# Antibody Fv variants against a manganese transport regulator

The starting design is an antibody Fv, modelled against a mostly helical face of the manganese transport regulator from Coriobacteriia.

Starting Fv: VH: QITLKESGPTLVKPTQTLTLTCTFSGFSLSTPGIRVSWIRQPPGKALEWLASIYGSDNKLYNPSLKSRLTVTKDTSKNQVVLTMTNMDPVDTATYYCARHIGFPIDYWGQGTLVTVSS VL: DIQMTQSPSSLSTSVGDRVTITCRASQDIRSDLAWYQQKPGKAPKLLIADADNLESGVASRFSGSGSGTDFTFTISSLQPEDVATYFCQQDYDLSLTFGQGTKLEIK

Target: MTRQDSSEDYLEAILAIRSKRGFCRNVDIAERLDLSRPSVTKAVARLSNLSLVEVVDHDVRLTTAGERLAEETLAKHRFFERMLLDTGVDAEVASKEACRMEHCISADSFEKLSSHLKRTRMSAQ

Structure prediction before any mutation:
């Protein structure tokens, strides 16, 4: 897994936690990603240095750039997971494989691929 | 022609368990990617998704209600069954079953009103 | 959980008028939004998928637009048979959520 893949996973996790609770602490990220707290602390510091997150009173917040990248990653995850489930892949496998697939495609390629597949399904109906 | 129809009790007492059956025709759950969903609408309120089941037997539940819900299927009978435990007057609603293949719901049942009252 | 906020909750207008209904998502759902029509005593009917794709057999006076969080459903010229409740539904998440609906009437 590349360094960018790791960043995308963290940002997606932060987005999900904040969407549910309204705030996000390092412990929440560690629990969600099944990682050690020292690893999460290091990763959050790196994301802050990249201007993708801000930490305010222990609350991990997404910057505009961080939120955009998190939303792009989540969109890929949702689309691939849906596709796999719709073909009959087991739910645990679908979730795991969608997680891996989301890192294998650029935002531009994803937009073109997903738009094409949606249009093709509508035409075939 | 694709059709779905909900059946079960129309009156349930508080604390009882509701069992609803969706009987459908024109498609089969032997196709693993077809999804059937249960959705309810309390009087005057928004539709609320409850649970879904795929032909593959994958199951999805509304997290706020998960402890009360069970969805199962019988592929040979073209049926999907919803069980909801510990019914309460706030659960009074019209219950729908609906089908979709990946994309938005394309076929709905007519719905069945379930009233929860002493 | 993705919240869908629909407006207005009801609308009364004249035959031939342009009708506009809006739906707002609590988070970016890209174009993953469907619009349904439900007449009293009838099953809901899919009109528009993927925000702007008309379902086969649906009249061309119906249209949809938008992406991200803000979506619009339009009837270009209201007909008597269009009296119904209209609602949006997000298809971005595996957990489906719906707008509360807009009851459309002719005055």
């Amino acid at each position: 897994m590349t360094r960018q893949d790791s960043s995308e996973d963290y940002l997606e996790a932060i987005l999900a936690i904040r969407s549910k609770r309204g705030f996000c602490r390092n412990v929440d990220i560690a629990e969600r990603l099944d990682l050690s707290r020292p690893s999460v602390t290091k990763a959050v510091a790196r994301l802050s240095n990249l201007s993708l997150v801000e930490v305010v009173d222990h609350d991990v917040r997404l910057t505009t750039a961080g939120e955009r990248l998190a939303e792009e990653t989540l969109a890929k995850h949702r689309f691939f997971e849906r596709m796999l489930l719709d073909t009959g892949v087991d739910a645990e496998v679908a979730s795991k494989e969608a997680c891996r697939m989301e890192h294998c495609i650029s935002a531009d390629s994803f937009e073109k691929l997903s738009s094409h597949l949606k249009r093709t399904r509508m035409s075939a109906q | 022609q694709i059709t779905l129809k909900e059946s079960g009790p129309t009156l349930v007492k508080p604390t009882q368990t509701l069992t609803l059956t969706c009987t459908f025709s024109g498609f089969s759950l032997s196709t693993p990617g077809i999804r059937v969903s249960w959705i309810r609408q309390p009087p005057g309120k928004a539709l609320e998704w409850l649970a879904s089941i795929y032909g593959s037997d994958n199951k999805l539940y509304n997290p706020s209600l998960k402890s009360r819900l069970t969805v199962t299927k019988d592929t040979s009978k073209n049926q999907v069954v919803l069980t909801m435990t510990n019914m309460d007057p706030v659960d009074t609603a019209t219950y729908y079953c609906a089908r979709h293949i990946g994309f938005p719901i394309d076929y709905w049942g007519q719905g069945t009103l379930v009233t929860v009252s002493s | 959980d993705i919240q869908m906020t629909q407006s207005p909750s009801s609308l009364s207008t004249s035959v031939g008028d342009r009708v506009t209904i809006t739906c707002r998502a609590s988070q970016d759902i890209r174009s993953d939004l469907a619009w349904y029509q439900q007449k009293p005593g009838k099953a809901p009917k899919l009109l528009i998928a993927d925000a702007d794709n008309l379902e086969s057999g649906v009249a061309s006076r119906f249209s949809g637009s938008g992406s991200g969080t803000d979506f619009t459903f339009t009837i270009s010229s209201l007909q008597p048979e269009d009296v119904a409740t209209y609602f949006c539904q997000q298809d971005y998440d595996l957990s489906l959520t719906f707008g509360q609906g807009t009851k459309l009437e002719i005055k």

All structures and effects of sequence changes here are computed, not measured. HC and LC mark the binder's heavy and light chains, each numbered sequentially.

HC Y54, S56 and N58 cover the target from L85 to A91. In the middle, HC G102, LC D91 and LC D93 make backbone hydrogen bonds to target R82. LC Y92 lies along target L74, A75 and R78, while LC D32 and D50 pair with target K118.

## Candidate 1: LC D28N

From what the model says, LC D28N likely enhances binding. The aspartate in CDR-L1 sits near another negative charge, target E71. Asparagine is similar in size but neutral and only brushes E71, so relief of repulsion is the probable reason. This becomes the template, the design that further changes build on.

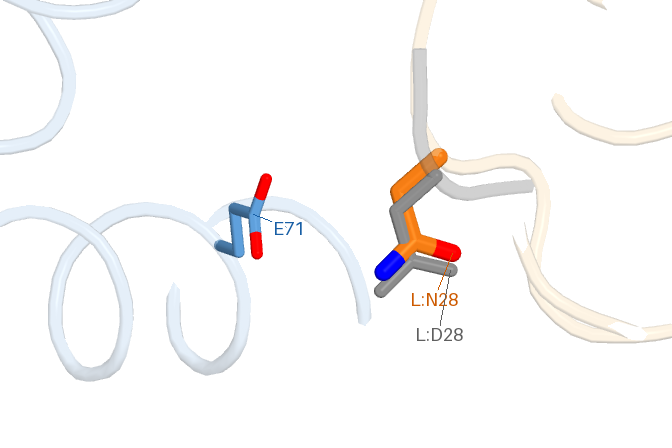
LC D28N beside target E71, with the old side chain gray, the new one orange and the target blue. The close-ups each come from a single predicted structure, whose polar contacts are dashed; only those that persist from model to model count as bonds in the text.

## Candidate 2: HC G33R, LC E55S

This variant's predicted affinity for the target drops sharply. In the template, HC G33 in CDR-H1 grazes target L85 and D86, and LC E55 in CDR-L2 grazes target M122. The variant cannot be placed reliably, so contacts cannot tell us which change is responsible. Neither is kept.

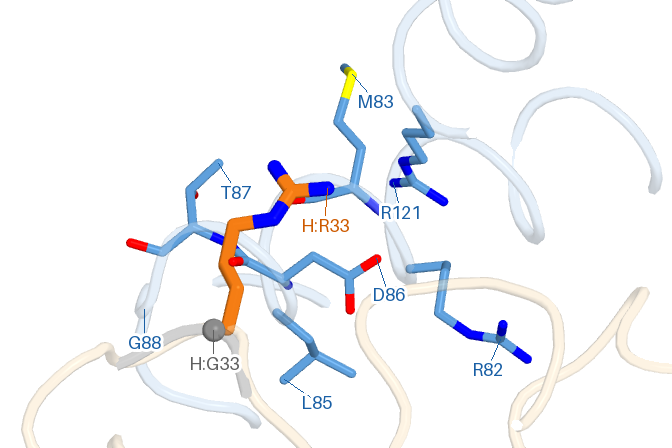
HC G33R overlaid on the template's pose, near target L85, D86 and G88.

## Candidate 3: HC R35Q, HC I101L, LC D93E

Computed affinity following these changes turns out about the same. HC Q35 removes a positive charge near target R82, and HC L101, like the isoleucine, hardly reaches target Q125. LC E93 gains a salt bridge to target R78 but loses the backbone hydrogen bond to R82. Gains and losses may cancel, and the template stays.

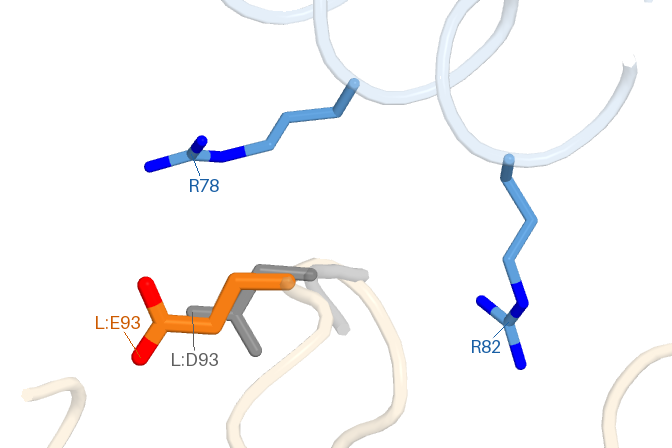
LC D93E with target R78 and R82.

## Candidate 4: HC P104L

The model suggests that HC P104L leaves affinity roughly where it was. Neither residue at this CDR-H3 position holds a lasting target contact. Elsewhere, HC G33, R35 and Y54 gain polar contacts with target D86, perhaps offset by losses such as the salt bridge from LC D91 to target R82. The change is dropped.

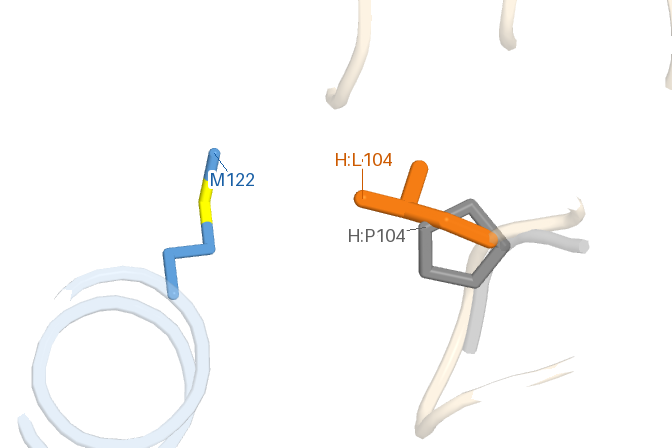
HC P104L with target M122.

## Candidate 5: HC G33H

Going by the model, HC G33H likely weakens binding a great deal. No dependable pose emerges. Glycine lies right beside target L85 and D86, so this template may have trouble fitting a ring there, or may rely on glycine's backbone freedom. Glycine stays.

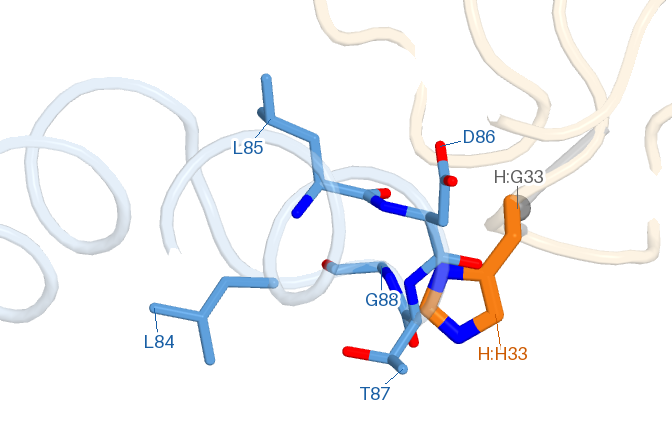
HC G33H overlaid on the template's pose, beside target L84 through G88.

## Candidate 6: HC Y54E

The HC Y54E variant's expected affinity falls steeply. The CDR-H2 tyrosine rests against target L85, whereas the variant's placement is uncertain. Glutamate plausibly gives up that hydrophobic contact while bringing a negative charge near target D86. The template keeps its tyrosine.

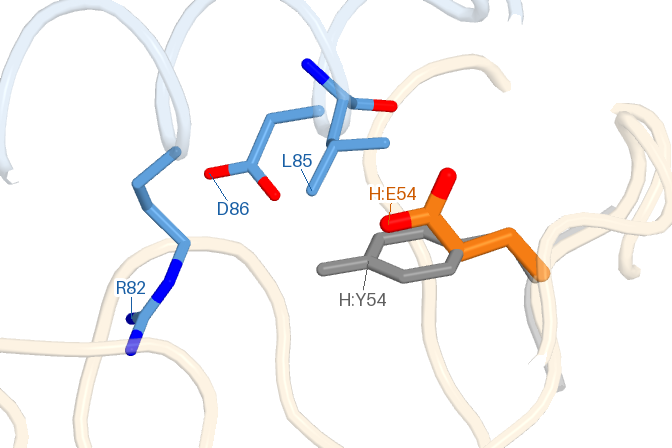
HC Y54E overlaid on the template's pose, with target R82, L85 and D86.

## Candidate 7: LC R30L, LC D50W

Predicted affinity following this pair turns out much lower. LC L30 still touches target A75 but loses arginine's salt bridge to target E111. LC W50 lies against target K118 and M122, where the template's aspartate only skims K118. The lost bridge or an awkward fit for tryptophan could be the cost, and neither change is carried forward.

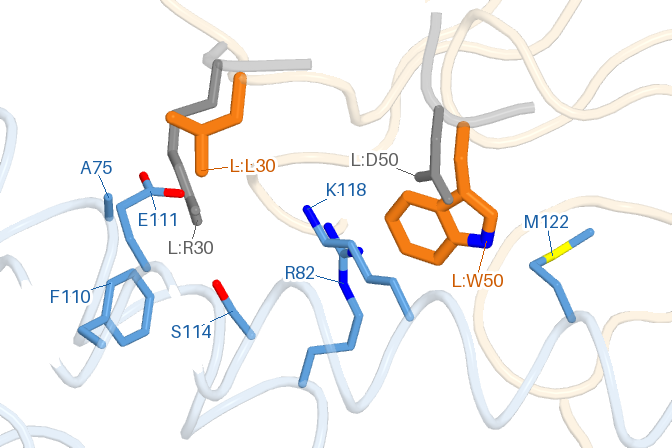
LC R30L and D50W with target A75, E111, K118 and M122.

## Candidate 8: HC S56P, LC N53S, LC E55K

The model suggests that these changes leave affinity far lower than before. HC S56 sits against target G88 in the template, and LC N53 and E55 lightly touch target M122. Proline might distort CDR-H2, or the charge reversal might be unwelcome near the target's basic residues, but without a trustworthy pose these are guesses. The template stands.

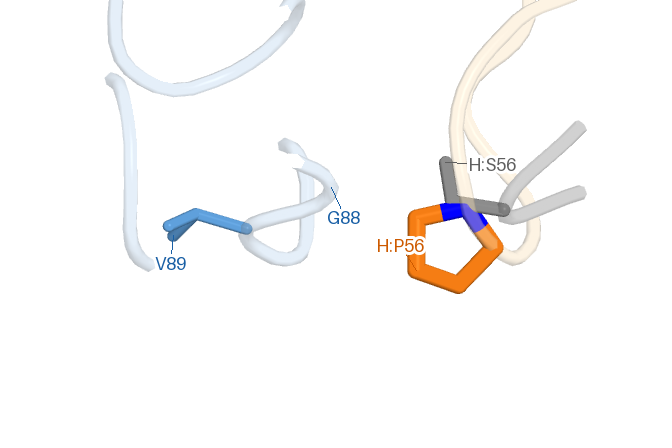
HC S56P overlaid on the template's pose, beside target G88 and V89.

## Candidate 9: HC F103W, HC P104V

From what the model says, this CDR-H3 pair likely enhances binding greatly. HC F103 contacts target F79, R82 and R121. The larger tryptophan keeps F79 and R82 and trades R121 for M83 and K118, possibly filling this largely hydrophobic patch better. HC V104 has no stable contact of its own.

HC G33, R35 and Y54 also gain polar contacts with target D86, although those appear in candidate 4 without a net benefit. Neither change is isolated here, and both enter the template.

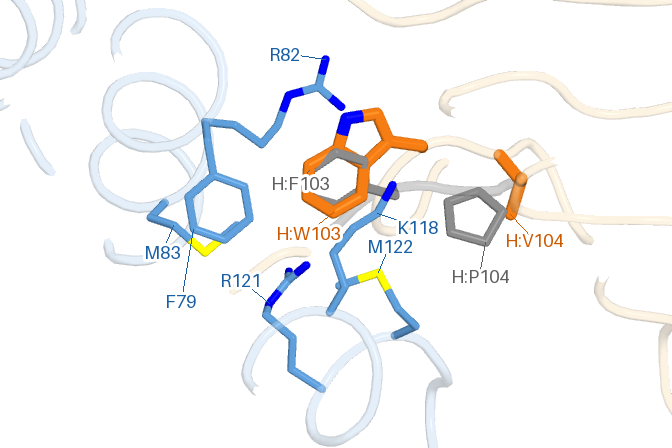
HC F103W and P104V with target F79, R82, M83, K118 and R121.

## Candidate 10: HC N58S, HC W103F, LC N28D

This variant's modelled affinity decreases sharply. The shorter HC S58 loses asparagine's hydrogen bonds to the backbone of target V89 and A91, and LC D28 again faces target E71 with a like charge. HC F103 touches the same residues as tryptophan, so contacts do not reveal its share of the loss. The template is unchanged.

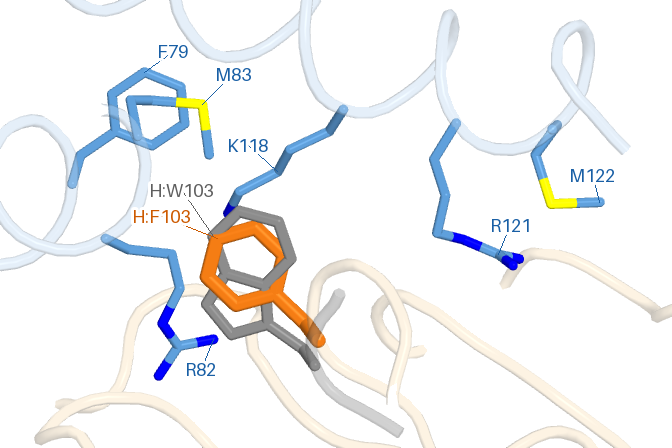
HC W103F with target F79, R82, M83 and K118.

## Candidate 11: LC R30W, LC D50Y, LC D93S

Computed affinity following these changes turns out higher. LC W30 gives up the salt bridge to target E111 but spreads across E71, E72 and A75. LC Y50 exchanges a salt bridge to target K118 for packing along S115, K118 and R119. LC S93 swaps contact with target R78 for a backbone hydrogen bond to R82.

Elsewhere, HC V104 and LC E55 now engage target R121. Broader coverage of the helices may outweigh the lost charge pairs, and all three changes join the template together.

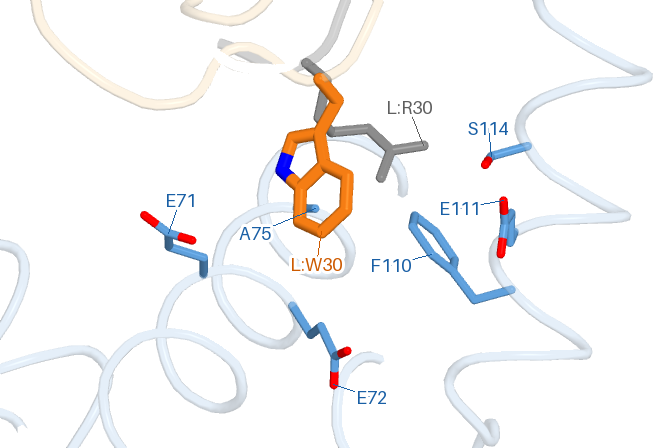
LC R30W with target E71, E72, A75 and E111.

## Candidate 12: HC G33L, HC Y54E, HC N58L

The model suggests that this trio leaves affinity much lower. In the template, HC G33 and Y54 hydrogen-bond to target D86, and HC N58 to the backbone of target V89 and A91, which a leucine side chain cannot do. The variant finds no convincing pose and is set aside. HC Y54E is damaging alone, so the cost of the leucines is unclear.

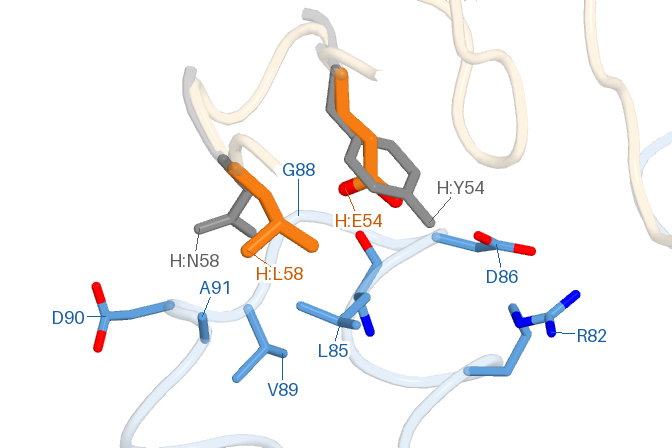
HC N58L and Y54E overlaid on the template's pose, with target L85, D86, V89 and A91.

## Candidate 13: LC W30Q, LC S93Y

According to the model, this pair likely diminishes binding. LC Q30 retains target A75 but loses E71 and E72. LC Y93 leans on target L74 and gives up the backbone hydrogen bond to R82. Either loss could matter, and the template stays.

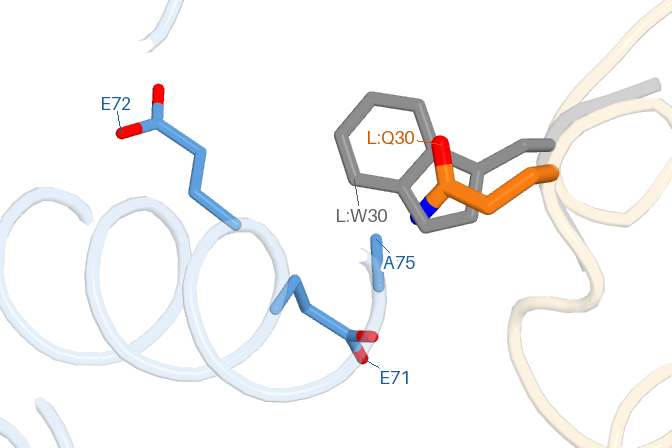
LC W30Q with target E71, E72 and A75.

## Candidate 14: HC G33R, LC D32W

This variant's predicted affinity is roughly maintained. HC R33 preserves the backbone hydrogen bond to target D86 and adds packing there. LC W32 loses the salt bridge to target K118 but lies against K118 and F79. Unlike in candidate 2, arginine is accommodated, so its effect may depend on the template or the accompanying change. Neither change is adopted.

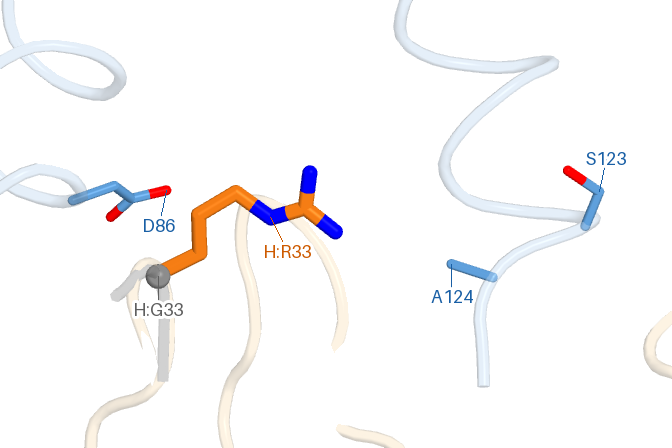
HC G33R with target D86, S123 and A124.

## What this target wants from a binder

The best design is candidate 11, predicted to bind far better than the start and modelled with a confident interface. It carries HC F103W and P104V, plus LC D28N, R30W, D50Y and D93S.

Final Fv: VH: QITLKESGPTLVKPTQTLTLTCTFSGFSLSTPGIRVSWIRQPPGKALEWLASIYGSDNKLYNPSLKSRLTVTKDTSKNQVVLTMTNMDPVDTATYYCARHIGWVIDYWGQGTLVTVSS VL: DIQMTQSPSSLSTSVGDRVTITCRASQNIWSDLAWYQQKPGKAPKLLIAYADNLESGVASRFSGSGSGTDFTFTISSLQPEDVATYFCQQDYSLSLTFGQGTKLEIK

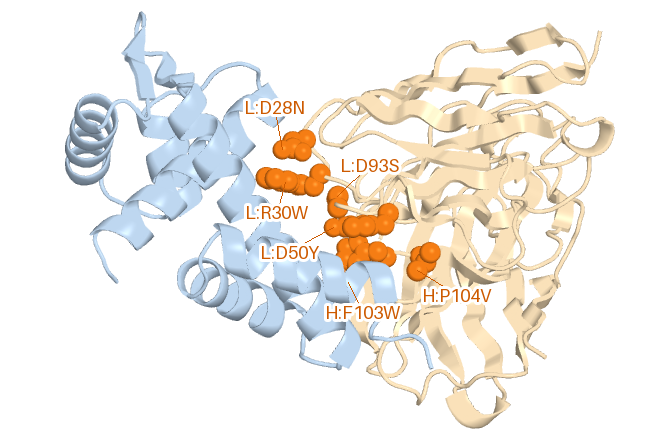
The final complex, with the target pale blue, the binder pale orange and side chains that differ from the start as orange spheres.

The predictions favor a polar core around two target residues: R82, held by HC G102, LC D91 and LC S93, and D86, held by HC G33, R35 and Y54. Alongside, the amide of HC N58 grips the target's loop backbone, and LC Y92 and L94 supply hydrophobic packing. The predictions also favor neutral asparagine at LC 28 and aromatics at HC 103, LC 30 and LC 50, although the evidence for those rings comes from combined changes.

Avoid acidic side chains at LC 28 and HC 54, and histidine at HC 33, where glycine is the safest choice. Be wary of replacing HC N58, putting proline at HC 56 or adding bulk at LC 93, since each appears in a combination predicted to weaken binding.